Side-chain edits in a minibinder against SixA

The target is the bacterial phosphohistidine phosphatase SixA.

Target sequence: MDLYLVRHANAHDRDPERWPDDSLRPLTPQGEEDFRRSANGLARLAPRVDVLLSSPFERAWRTAELLAEKEGWPDPKSWTPLEPTLPPEKAAYALEAYEEADFVAVVGHRPGLHELASYLLTGEADGAEITIKKGGVVCVRFSGPFAPGAGQLRWLATPKILRAMTGE

Starting binder: SIDGDTLSPEKSDGTKVEIDLTLYKHMDITTIKLKDGTIITTILLVRKDDNALLNVKVTEDPDGKSSVELENLV

The two are predicted to dock like this:
């Protein structure tokens, strides 16, 4: 299995007056535009995705919708284990339901997504220092059974490199 | 290591891999340090002519052994 861990694109800053429910805080217009370009690069790296899972929070969900526009990418499923600040063990256990899939993508938030990546690579949520920029992607490969610490880092791509590789 | 226009990662057996950076228009380098002392360096290179993506992954284990993996991703 290849697992693509996608950090949501650029969102507006917190503003309790505009978004008293922070889960509704949207991507910026520039964030959407930039991520559409990054998604073109990601679609070259991952031309087929079998399952697309996203945090239900608007900024993650909208990022997943932009990915689903790409040929070979499915419609996203709302997936609560990717909500911000949830423990990575919860998301890792829930991913066992998808271990038979060849290509799985998840869209989430810092710190939960970063801790999940570390947990899958090392067996510990703090076992690695991993930076995933907004709109960036980490690929973790499982050559054997899906388990914490069984993942191998295949690649890590910034939104800038994803845009640079497009044939636009 | 980078020396002018050449990227030369070295395997622990002394074998060198030489990559001509003049063929590439963009390079991202990321280093990830694991708690156990392992260091993983990933280098993504976008080729000028066709936007092909080369991934170079250097892994240094805590015992001082290193490996180099090259993968054409696209």

All structures and effects described here are predicted by a model, and none has been checked by experiment.

Trial 1 applies I32R+E71Q to the starting binder, which serves as the template until a variant outperforms it. The binder's I32 grazes a largely nonpolar target patch around I130, L153 and L156, while E71 forms a salt bridge with target R154. The variant is far less likely to bind, by the model, and is dropped. No reliable bound structure emerges, so the explanation is tentative: arginine brings bulk and charge to a greasy surface, and neutral glutamine cannot keep the salt bridge.

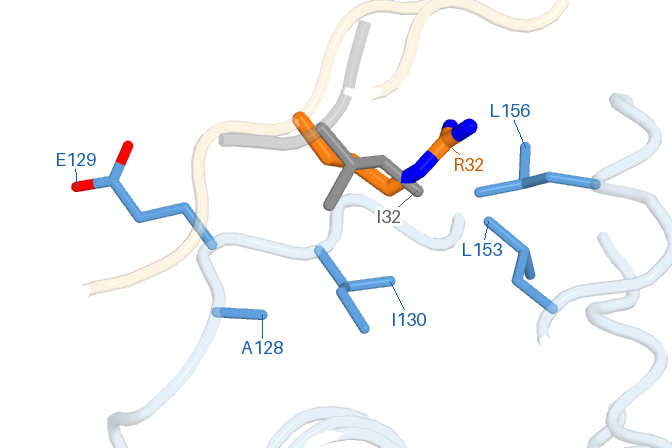
I32R, with the old side chain in gray, the new one in orange, and target residues including I130, L153 and L156 in blue. These views use one predicted model apiece and draw its polar contacts as dashes; the text follows the consensus of the predictions, so the two can differ.

Trial 2 is K33R+N51L+L53V. K33 pairs its backbone with target E129, N51 hydrogen-bonds to target R44 and T166 and touches M165, and L53 rests against target L45 and M165. The combination comes out ahead in the prediction and becomes the template. R33 and V53 keep the same partners, while L51 trades the hydrogen bond to T166 for packing. A better nonpolar fit around M165 is plausible, though no single edit can take the credit.

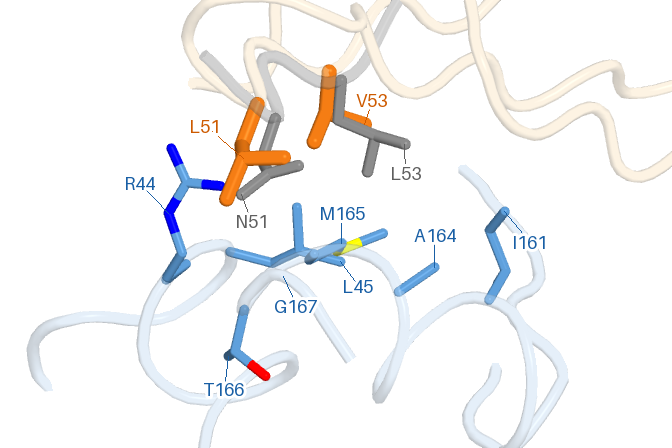
N51L+L53V beside target R44, L45, M165 and T166.

Trial 3, L51V+V53A, shortens both L51, which contacts target R44, M165 and T166, and V53, which meets target L45 and M165. This is predicted to diminish binding, so the template stays. V51 still touches R44 but loses the backbone hydrogen bond to it, and A53 leaves L45 and only brushes M165. The smaller side chains probably cover this hydrophobic surface too thinly.

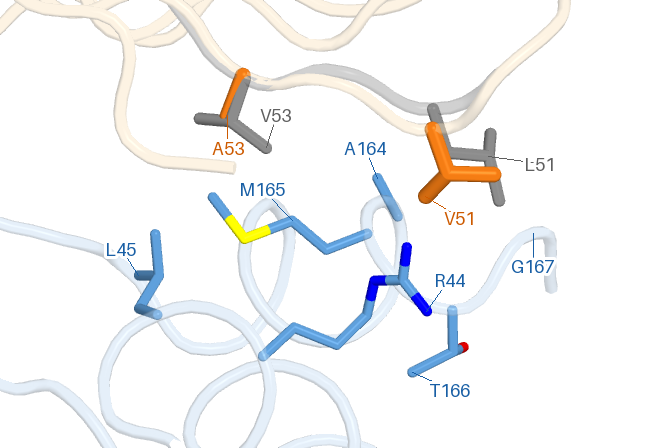
L51V+V53A near target R44, L45, M165 and T166.

In trial 4, H26M+L51N replaces a histidine lying against target I161 and A164 and restores asparagine beside target R44, M165 and T166. Predicted binding is about unchanged, and neither edit is kept. M26 additionally reaches target K160, while N51 keeps the bond to R44 and makes one to the backbone of M165. Position 51 seems to accept either polar bonding or nonpolar packing, unless the edits offset each other.

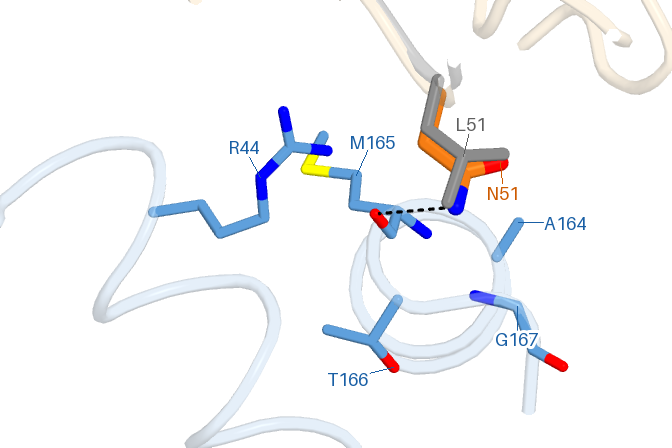
L51N with target R44, M165 and T166.

Trial 5 combines K25S+T30N+I32V. K25 only skims target A164 and G167, T30 leans on target L156, and I32 in this template contacts target I130. By the model, this variant is more likely to bind, and it takes over as the template. S25 has no lasting contact, N30 stays on L156, and V32 meets both I130 and target L153. Elsewhere, binder I40 reaches L153 and binder D28 gains a hydrogen bond to the backbone of target T158. The edits may together let the binder's sheet settle closer.

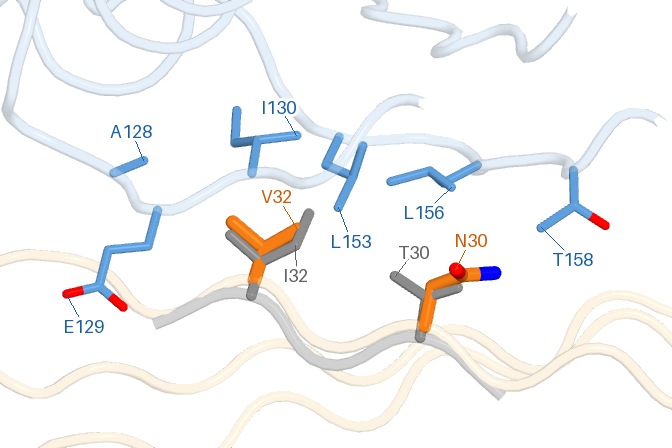
T30N+I32V facing target I130, L153 and L156.

Trial 6 makes V46I+V68A. V46 sits against I161, A164 and M165 on a target helix, whereas V68 has no persistent target partner. The pair is predicted to boost binding and is carried forward. I46 touches the same helix residues, and A68 remains out of contact. Isoleucine's extra carbon might fill the space better, but the unchanged contacts do not explain the gain.

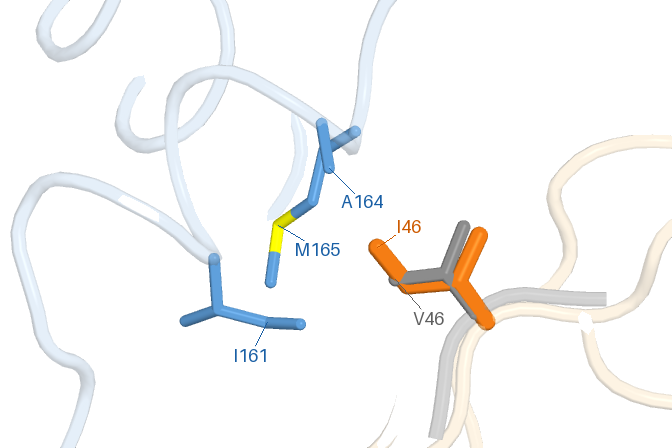
V46I against target I161, A164 and M165.

Trial 7 is D28E+L51N. D28 hydrogen-bonds to the backbone and side chain of target T158 and touches I161, while L51 contacts target R44 and T166. The variant comes out roughly level in the prediction, leaving the template in place. E28 reproduces the aspartate's contacts, suggesting that either length of acid can serve T158. N51 keeps only its backbone bond to R44. Farther away, binder E71 gains a salt bridge to target R141, and binder T42 slips off target L153.

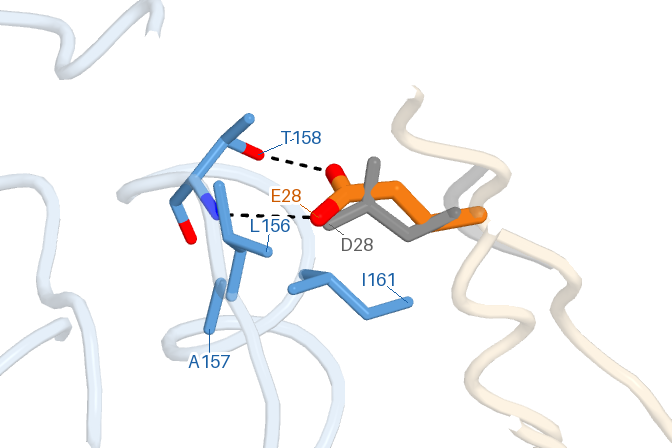
D28E next to target T158 and I161.

Trial 8 introduces M27L+R33P+V53I. M27 lies at the fringe of target I161, R33 shares a backbone hydrogen bond with target E129, and V53 covers target L45 and M165. The model finds binding about as likely as before, and the template stands. L27 stays peripheral, I53 keeps the same partners, and P33 retains the bond while also resting against E129. Proline has no backbone NH, so that bond presumably uses its carbonyl oxygen.

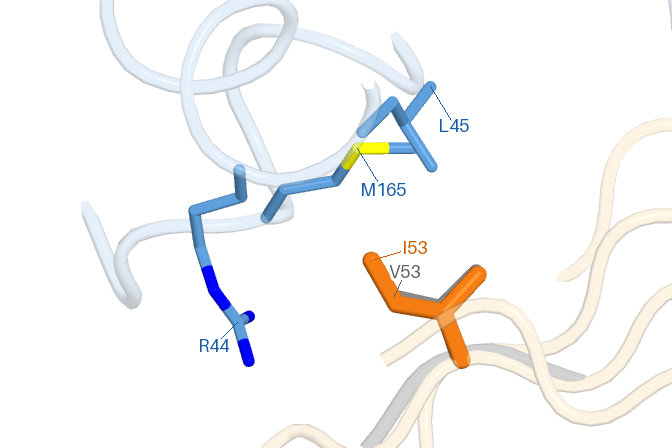
V53I alongside target R44, L45 and M165.

In trial 9, the edits are T22S+D28E+I46V. T22 is a loop residue without a regular target contact, D28 engages target T158 and I161, and I46 spans target I161, A164 and M165. The prediction hardly moves, and the edits are set aside. E28 again holds T158, while V46 gives up A164. The binder's E71 and T42 shift contacts as in trial 7. Valine appears adequate at position 46, which cautions against crediting trial 6 to isoleucine alone.

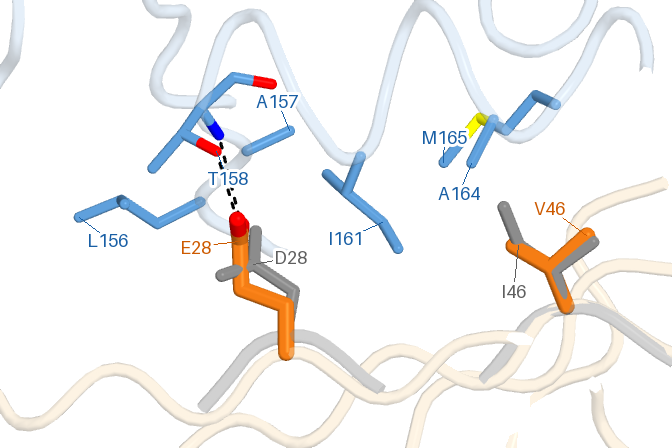
D28E+I46V with target T158, I161, A164 and M165.

Trial 10 tests V32Y+L44I+L51I. V32 nestles against target I130 and L153, binder L44 against target A157 and I161, and L51 meets target R44 and T166. This design comes out far behind in the prediction and is discarded. Y32 adds target L156, I44 keeps its partners, and I51 shifts its packing from T166 to R44. However, binder H26 loses I161, I40 loses L153, and D28 loses its bond to the backbone of target T158. The bulky tyrosine may prop the sheet away from the target, although the other edits could contribute.

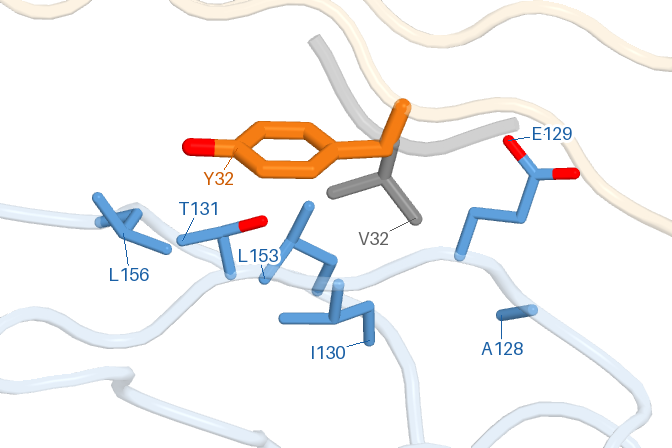
V32Y among target I130, L153 and L156.

Trial 11, L44V+I46W, alters neighbors on one binder strand: L44 touches target A157 and I161, and I46 touches target I161, A164 and M165. The result is less likely to bind, by the model, and is not kept. V44 loses A157. W46 adds contact with target R44 and a hydrogen bond to the backbone of A164, but binder L51 loses its hold on target R44 and T166. Tryptophan may crowd the adjacent strand while valine leaves a gap.

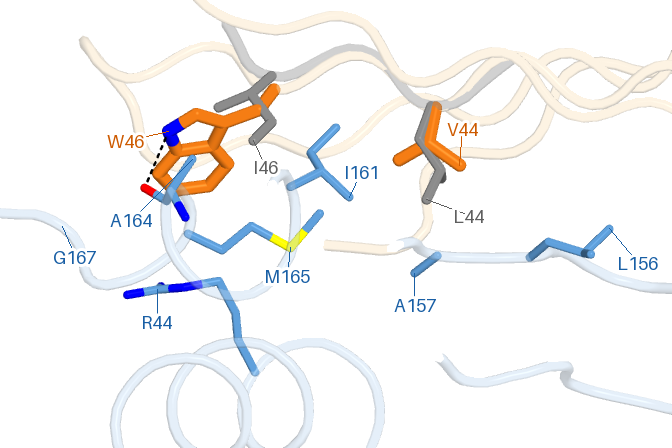
L44V+I46W near target R44, A157, I161, A164 and M165.

Trial 12 makes N55Q+E71I. Both original residues engage target R154, N55 by a hydrogen bond to its backbone and E71 by a salt bridge. The edits are predicted to diminish binding, so the template is retained. Q55 preserves the hydrogen bond and also touches target W155, but I71 finds no stable partner, and binder T42 leaves target L153. Losing the charge pair is the likeliest cost.

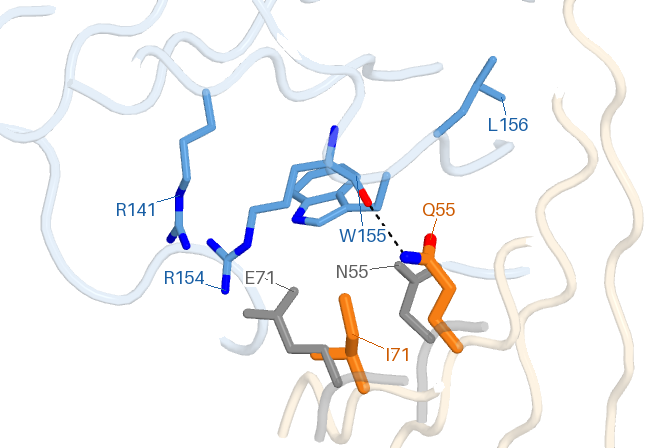
N55Q+E71I beside target R141, R154 and W155.

Trial 13 is H26D+L34F+I46V. H26 contacts target I161 and A164, L34 lies on target T122 and A128, and I46 covers target I161, A164 and M165. The variant roughly ties with the template in the prediction and does not replace it. D26 loses I161, F34 additionally reaches target L121, and V46 keeps its partners. Position 34 apparently has room for an aromatic ring, though gains and losses may cancel.

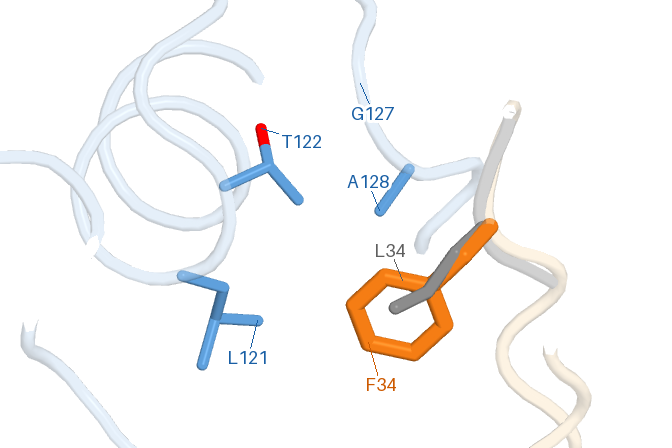
L34F with target L121, T122 and A128.

Trial 14 brings N55D+E71Q+V74I. N55 and E71 hold the backbone and charged side chain of target R154, respectively, and V74 rests on target R44 and L45. In the prediction this set falls behind the template, which stays. I74 keeps the same partners, but D55 and Q71 scarcely reach R154, and binder L34 loses target T122. Aspartate lacks asparagine's hydrogen-bond donor and glutamine lacks glutamate's charge, so these similarly shaped replacements probably remove the chemistry that R154 needs.

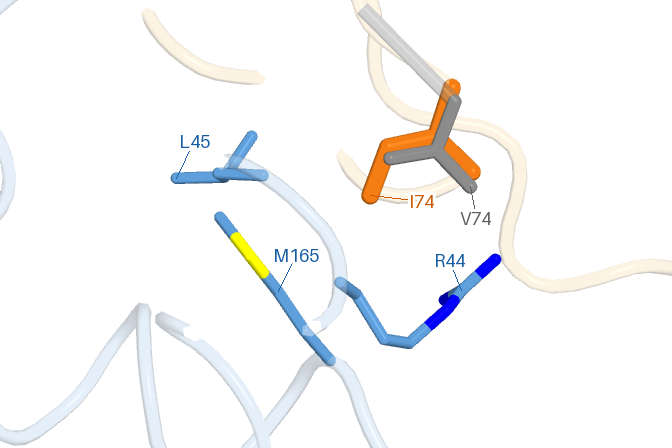
V74I next to target R44, L45 and M165.

Trial 15 combines D28S+N30Y+E71Y. D28 hydrogen-bonds to target T158, N30 touches target L156, and E71 pairs with target R154. By the model, binding becomes less likely, and the edits are dropped. S28 touches only target I161, Y71 makes no sustained contact, and binder N55 loses its bond to R154. Y30 gains packing and a hydrogen bond to the backbone of target T131, but this seemingly cannot repay the lost polar anchors.

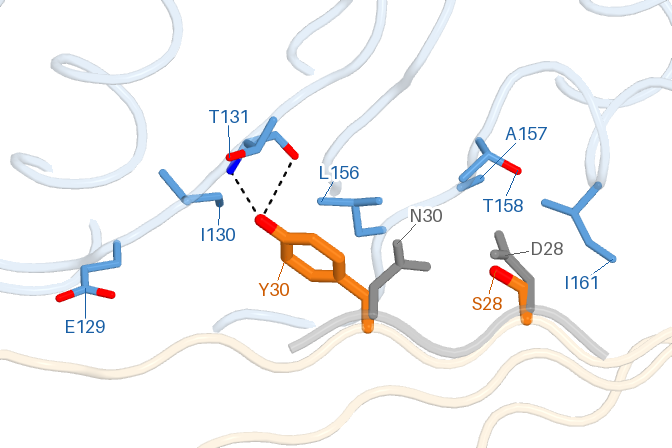
D28S+N30Y near target T131, L156, T158 and I161.

The best design overall is the template from trial 6, which carries K25S+T30N+I32V+K33R+V46I+N51L+L53V+V68A. It comes out far ahead of the starting binder in the prediction, with a confidently modelled interface.

Final binder: SIDGDTLSPEKSDGTKVEIDLTLYSHMDINTVRLKDGTIITTILLIRKDDLAVLNVKVTEDPDGKSSAELENLV

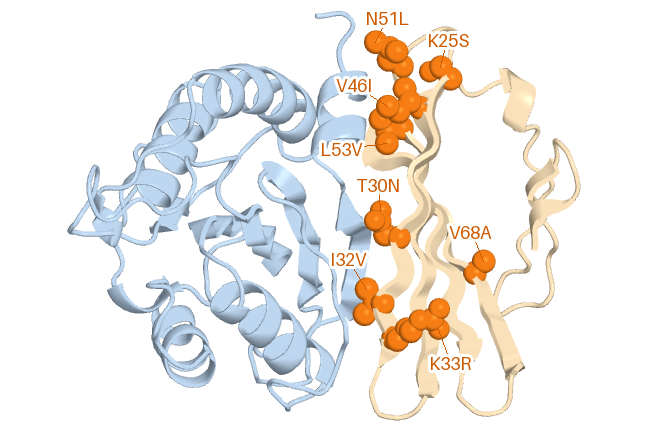
The whole final complex, with the target in pale blue, the binder in pale orange, and side chains that differ from the start as orange spheres.

Against SixA, the predictions favor a sheet of moderately sized aliphatic side chains. Valine at binder position 32 suits target I130 and L153. Leucine at 44 and isoleucine or valine at 46 and 53 cover the surface formed by target L45, A157, I161, A164 and M165, with binder L73 and V74 extending the packing around L45. Binder position 34 appears to accept leucine or phenylalanine, and 51 leucine or asparagine.

Around this core, the predictions favor specific polar partners: an acid at binder position 28 for target T158, an amide at 55 for the backbone of target R154, and glutamate at 71 for its charge. Binder positions 33 and 35 pair with the target backbone, and K35, never varied here, forms salt bridges to target E124 and D126.

Because the edits come in groups, the warnings are inferences. The predictions disfavor designs with arginine or tyrosine at binder position 32, tryptophan at 46 alongside valine at 44, or alanine at 53 alongside valine at 51, as well as every tested design that gives up E71.